Biochemist: The target is a putative quinol monooxygenase from Stappia, possibly one domain of it: MTARPVPAPSPIPVEAPLPYTLVNIFTPTGGTADRLLDVQMQEMARMNEAAAEAGWLGNEVYWASDSSCLVVITRFTDAMAAANWRATPDFAAHLERIAPLIARVDSIPVELIASHSAQRG

The binder is a nanobody, numbered sequentially along its chain, and starts as: EVQLVESGGGLVQPGGSLRLSCAASGFLFILYAMSWVRQAPGKGLEWVSYIANFEGPTNYADSVKGRFTISRDNSKNTLYLQMNSLRAEDTASYYCARVAPKTKALDVWGQGTLVTVSS

Here is the predicted structure of the unmutated complex.
């Protein structure tokens, strides 16, 4: 006698907050693009533990294909965590190191509207 | 060069409203917290309001809470102070100031704009 599979229980939705997501676009000062990337990498290593404790969930760092800007998609547990982190001494030191390398900053809070995944066999 | 230039002051009757503007140049405005500070004639400096960098939180002195609103437009590099329900004791020179990220000191100041609240 073969046992029938027990149906998986329906997941009870847990109202977990979605991450607070920022798309940050850094336009380097002329001639500083490589140095901006190097400093960004060094700063992530320096700040990682403190940022994580403040609610930073990680980032993805992209160089625009035309080399015009660095795009950093960063996530926090919520908007207050982002605001609190940006008020810390570690973040202030970060600003002092990167600001001379940057001509422009655009910071765009975004909301997840939809998520689509390809289905492949 | 770093500059802050205030505008929008003037003579207004009690109960009236004014909006002050502060045009910022020479630095990456979005990265800095900003404050408004005022000085009444013959008095010391009084902190009025604060707005964090980016689109961060605001805070107000008790004397203006509920009547004044600080805001920023990062695309225009401009700081604002909306002042409603003005009183005679609000008469002062109003300064916008940049908050140094490490020390929290006010490291760059504008020249100020005069607000006179009088009948």
């Amino acid at each position: 006698m073969t046992a029938r599979p027990v149906p998986a229980p329906s997941p009870i939705p847990v109202e977990a907050p979605l991450p607070y997501t920022l798309v940050n676009i850094f336009t380097p000062t002329g001639g500083t693009a490589d140095r901006l990337l190097d400093v960004q990498m060094q700063e992530m290593a320096r700040m990682n533990e403190a940022a994580a404790e403040a609610g930073w969930l990680g980032n993805e760092v992209y160089w625009a294909s035309d080399s015009s800007c660095l795009v950093v998609i960063t996530r926090f547990t919520d908007a207050m965590a982002a605001a609190n982190w940006r008020a810390t001494p570690d973040f202030a030191a970060h600003l002092e190191r990167i600001a001379p390398l940057i001509a422009r900053v655009d910071s765009i809070p975004v909301e997840l509207i939809a998520s689509h995944s390809a289905q492949r066999g | 060069e770093v500059q802050l230039v205030e505008s929008g002051g003037g003579l207004v009757q009690p109960g009236g409203s004014l909006r002050l503007s502060c045009a910022a140049s020479g630095f990456l405005f979005i990265l800095y917290a900003m404050s408004w500070v005022r000085q009444a004639p013959g008095k010391g400096l009084e902190w009025v309001s604060y707005i964090a960098n980016f689109e961060g939180p605001t805070n107000y002195a008790d004397s203006v809470k509920g009547r004044f609103t600080i805001s920023r437009d990062n695309s225009k590099n401009t700081l604002y102070l909306q002042m409603n329900s003005l009183r005679a004791e609000d008469t002062a020179s109003y300064y916008c100031a940049r908050v140094a990220p490490k020390t929290k000191a006010l490291d760059v100041w504008g020249q100020g704009t005069l607000v006179t609240v009088s009948s």

How does it sit on the target?

Structural biologist: The predictions give it no reliable placement. Every structure and binding effect we discuss is computed, not measured. Each round is compared with the baseline, the best design so far.

Biochemist: What comes of swapping the binder's Glu55 to Met in CDR2 and Pro101 to Phe in CDR3?

Structural biologist: The pair scores about level with the baseline and is not kept. Two new hydrophobic side chains leave the placement uncertain.

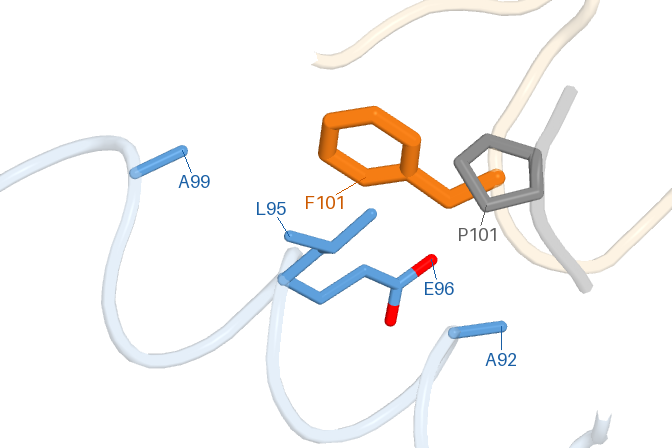
Pro101 to Phe with target Ala92, Leu95, Glu96 and Ala99, showing the old side chain in gray, the new in orange and the target residues in blue. Here and below, any dashes link polar atoms that lie close in one sampled model; some don't hold up in repeat predictions, and the text doesn't count them.

Biochemist: And Asn53 to Trp, in CDR2?

Structural biologist: It underperforms in silico. The large aromatic ring brings no dependable pose, so contacts cannot tell us why.

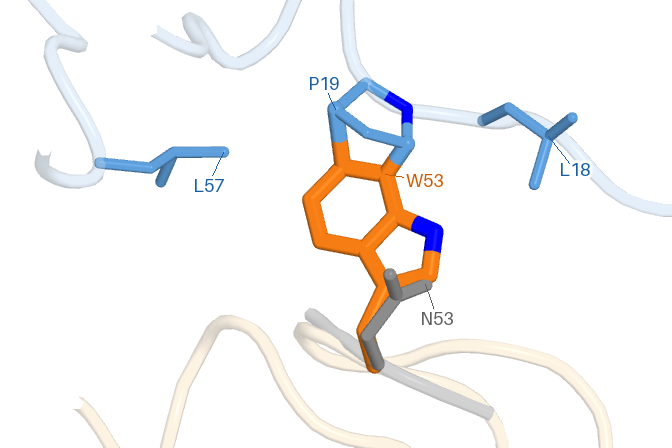
Asn53 to Trp with target Leu18, Pro19 and Leu57, the old binder laid onto the new pose.

Biochemist: What about Leu28 to Met in CDR1, with Asn53 to Asp?

Structural biologist: That combination is expected to reduce affinity. The binder stays unplaced, and I cannot separate the more flexible chain at 28 from the added charge at 53.

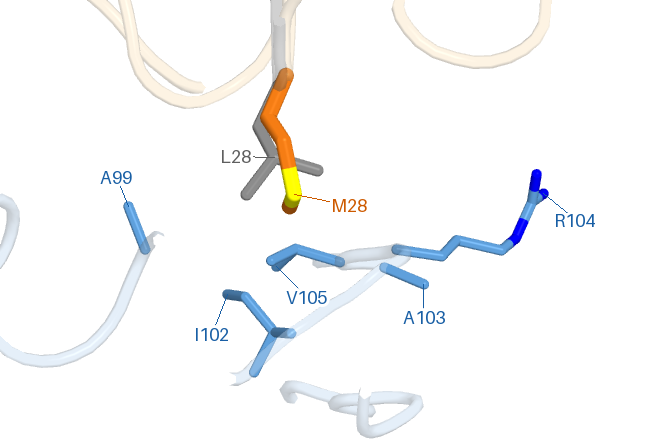
Leu28 to Met with target Ala99, Ile102 and Val105.

Biochemist: Suppose Asn53 goes to Gly.

Structural biologist: It scores below the baseline. Removing the side chain frees the backbone and leaves little to pack with, though without a trustworthy pose that explanation is a guess.

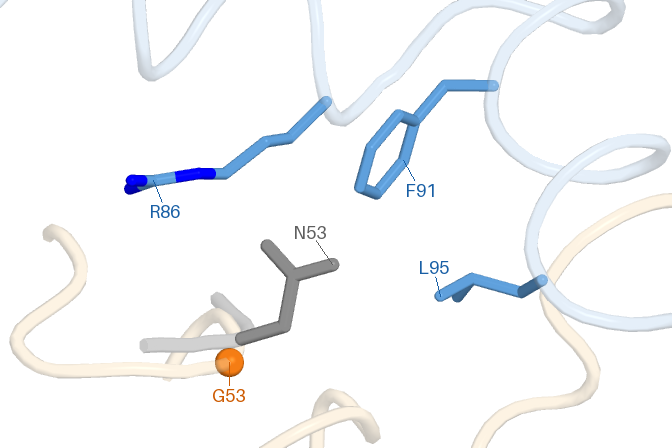
Asn53 to Gly with target Arg86, Phe91 and Leu95.

Biochemist: And Asn53 to Met?

Structural biologist: This is predicted to boost binding and becomes the baseline. A credible pose appears, with Met53 against the target's helical residues Arg86, Phe91 and Leu95. A flexible, nonpolar chain probably fits this patch in a way that polar Asn, bulky Trp and tiny Gly do not.

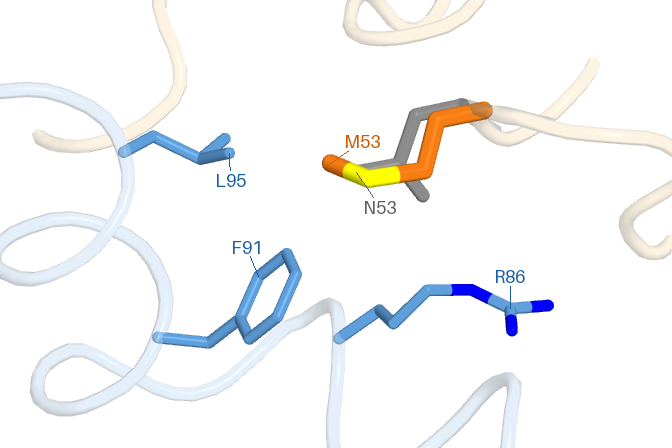
Asn53 to Met with target Arg86, Phe91 and Leu95.

Biochemist: What does Lys102 to Glu do in CDR3?

Structural biologist: It outperforms the baseline in silico and is carried forward. Lys102 rests on the target's Ala92 and Glu96, forming a salt bridge with the latter. Glu102 gives that up and puts like charges close together, so the contacts do not explain the gain.

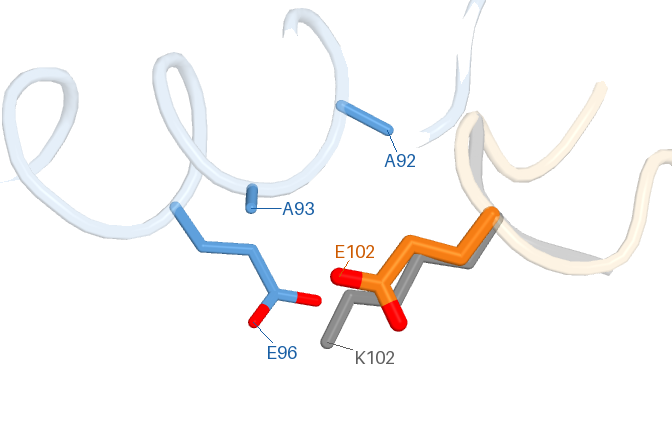
Lys102 to Glu with target Ala92, Ala93 and Glu96.

Biochemist: How about Ile30 to Asn in CDR1, with Pro101 to Lys?

Structural biologist: That is expected to be a much weaker binder. In the baseline, Ile30 touches Val105 on a target strand and Pro101 touches target Ala92. With both made polar, the pose becomes unreliable. Lost hydrophobic packing is plausible, but either swap could be responsible.

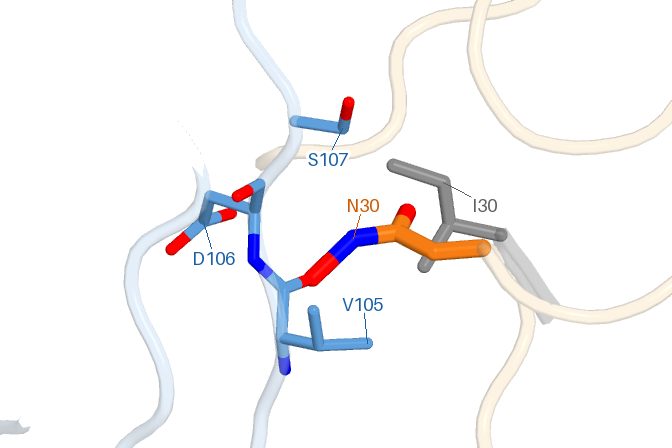
Ile30 to Asn with target Val105, Asp106 and Ser107.

Biochemist: And Glu102 to Val?

Structural biologist: It scores far below the baseline. The charge next to target Glu96 goes, but so does any clear placement. Relieving an apparent repulsion is evidently not enough. A short, branched side chain may suit this loop less than Glu or Lys.

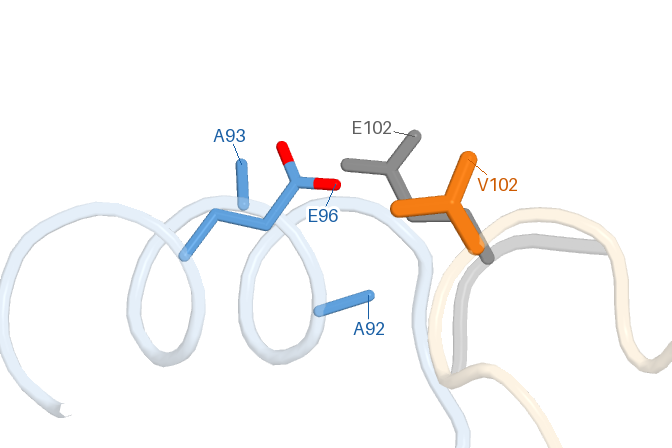
Glu102 to Val with target Ala92, Ala93 and Glu96.

Biochemist: What happens with Phe54 to His, in CDR2?

Structural biologist: The swap is predicted to diminish binding sharply. Phe54 lies against the target's Arg86 and Ser107, whereas the His variant has no settled pose. A smaller, more polar ring may make a poorer partner for that arginine.

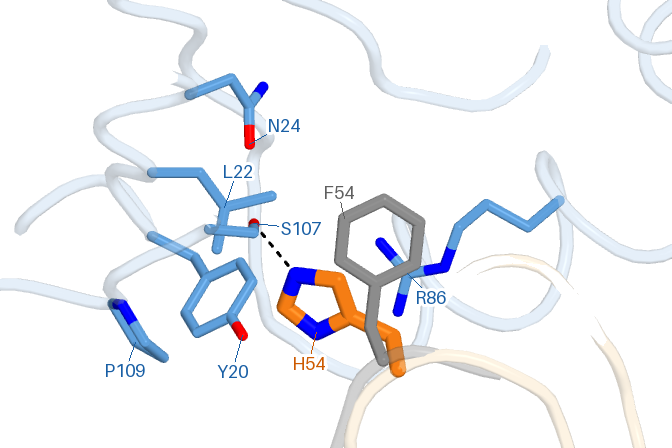
Phe54 to His with target Asn24, Arg86, Ser107 and Pro109.

Biochemist: And Met53 to Arg?

Structural biologist: It underperforms badly in silico, and the docking becomes uncertain. Arg is long and flexible like Met, but it would bring a positive charge to the target's nonpolar Phe91 and Leu95, beside Arg86. Poor burial and repulsion are both plausible.

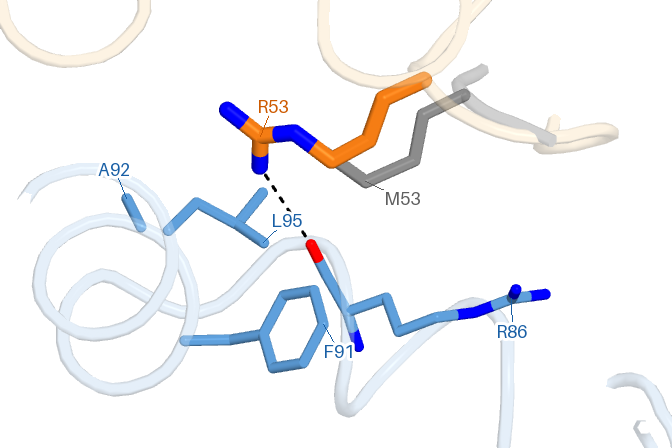
Met53 to Arg with target Arg86, Phe91 and Leu95.

Biochemist: What about Pro57 to Lys, also in CDR2?

Structural biologist: It is expected to reduce affinity, though the pose survives. Pro57 contacts target Ala83, while Lys57 reaches Met80 instead, and the binder's Leu28 picks up target Val105. Those new contacts apparently fail to make up for proline's compact fit or its stiffening of the loop.

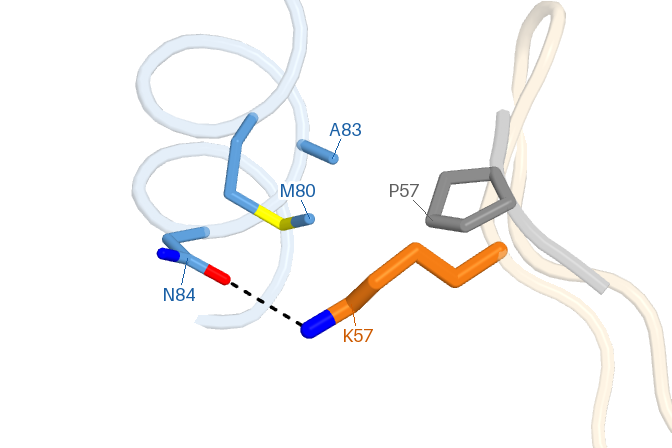
Pro57 to Lys with target Met80, Ala83 and Asn84.

Biochemist: And Leu28 to Asp?

Structural biologist: Expect a far weaker binder. Leu28 nestles against the target's Ala99 and Ile102, and with Asp no firm pose remains. A carboxylate probably costs too much to strip of water against those nonpolar side chains.

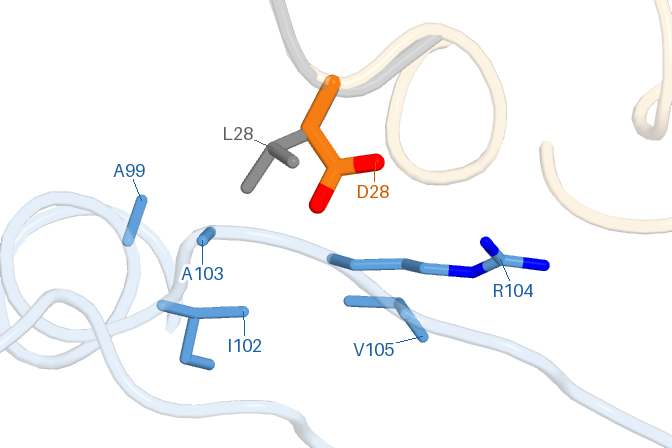
Leu28 to Asp with target Ala99, Ile102 and Arg104, the variant laid onto the earlier design's pose.

Biochemist: What if Met53 to Leu comes together with Glu102 to Val?

Structural biologist: The pair scores below the baseline. Leu53 keeps the target's Arg86 and Phe91 but loses Leu95. Val102 meets target Ala92 and Glu96, and the binder's Phe54 gains Phe91. The pose holds and the drop is smaller than with Val102 alone, so I cannot call Leu53 harmful in itself. The swaps seem to depend on each other.

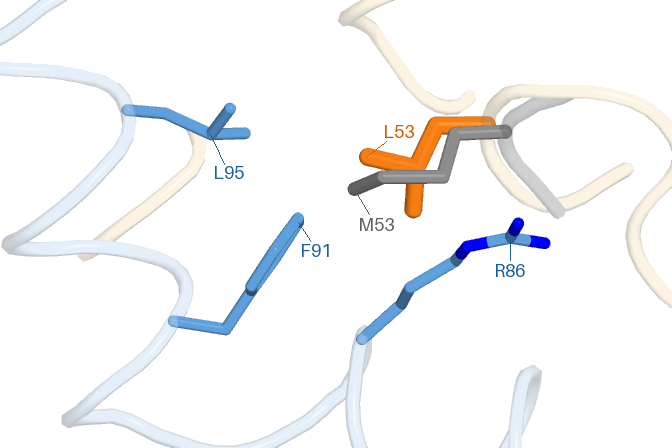
Met53 to Leu with target Arg86, Phe91 and Leu95.

Biochemist: How does Leu28 to Arg fare?

Structural biologist: It is predicted to diminish binding greatly. Leucine's contacts with target Ala99 and Ile102 give way to an undetermined pose. Since both charges fare badly here, the site probably needs a nonpolar side chain.

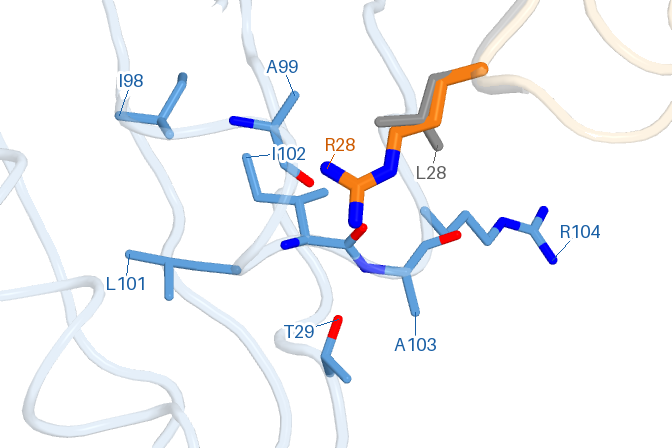
Leu28 to Arg with target Ala99, Ile102 and Arg104, the variant laid onto the earlier design's pose.

Biochemist: And Phe54 to Tyr with Pro101 to Trp?

Structural biologist: Together they are expected to enhance affinity greatly, and they make the new baseline. Tyr54 keeps the target's Arg86 and Ser107. Where Pro101 touches only Ala92, Trp101 spreads along the target helix over Ala92, Leu95, Glu96 and Ala99, and the binder's Glu102 now rests against Glu96 too. The small alanines may leave room for the broad ring, but neither swap appears alone, so the credit belongs to the pair.

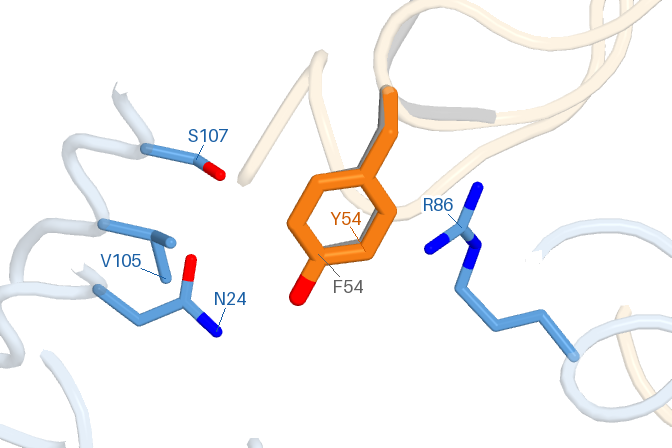
Phe54 to Tyr with target Asn24, Arg86, Val105 and Ser107.

Biochemist: What about Leu28 to His with Glu55 to Leu?

Structural biologist: That scores far below the baseline, with no convincing pose. Beforehand, Leu28 contacts the target's Ala99, Ile102 and Arg104, while Glu55 only grazes Pro109. The Asp and Arg results make me suspect the polar residue at 28, although Leu55 may contribute.

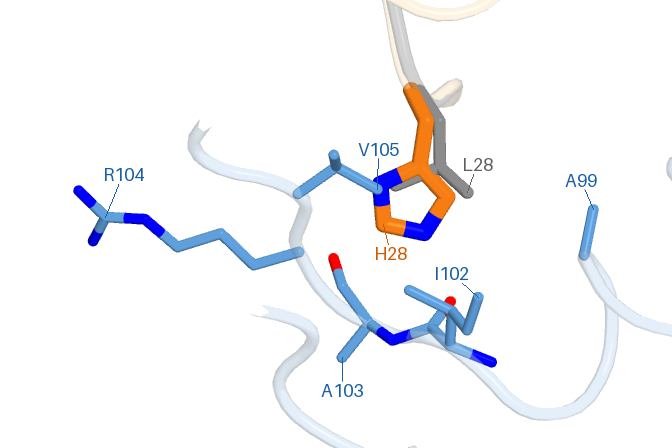
Leu28 to His with target Ala99, Ile102 and Arg104, the variant laid onto the earlier design's pose.

Biochemist: Which design comes out best overall?

Structural biologist: The one carrying Asn53 to Met, Phe54 to Tyr, Pro101 to Trp and Lys102 to Glu. It far outperforms the start in silico and has a confidently predicted interface. Its sequence is: EVQLVESGGGLVQPGGSLRLSCAASGFLFILYAMSWVRQAPGKGLEWVSYIAMYEGPTNYADSVKGRFTISRDNSKNTLYLQMNSLRAEDTASYYCARVAWETKALDVWGQGTLVTVSS

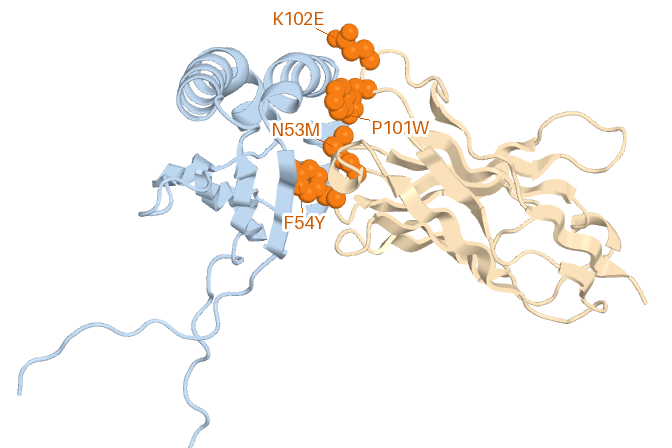
The final complex, with the target pale blue, the binder pale orange and the side chains that differ from the start as orange spheres.

Biochemist: So what does this target want from a binder?

Structural biologist: The predictions favor mostly nonpolar coverage of its helices and the neighboring strand. In CDR1, that means aliphatic side chains: Leu28 on the target's Ala99, Ile102 and Arg104, Ile30 on Val105, and Leu31, which is never varied, on Leu95 and Val105.

In CDR2, they favor flexible Met53 on the target's Arg86, Phe91 and Leu95, a six-membered aromatic ring at 54 against Arg86 and Ser107, and compact Pro57 by Met80 and Ala83. In CDR3, they favor Trp101 along the helix from Ala92 to Ala99, at least when paired with Tyr54, and Glu102 despite its closeness to the target's Glu96.

They argue against charge at binder position 28, Trp, Gly or Arg at 53, His at 54, Lys at 57 and Val at 102. Polar residues at 30 and 101 also fare poorly when introduced together.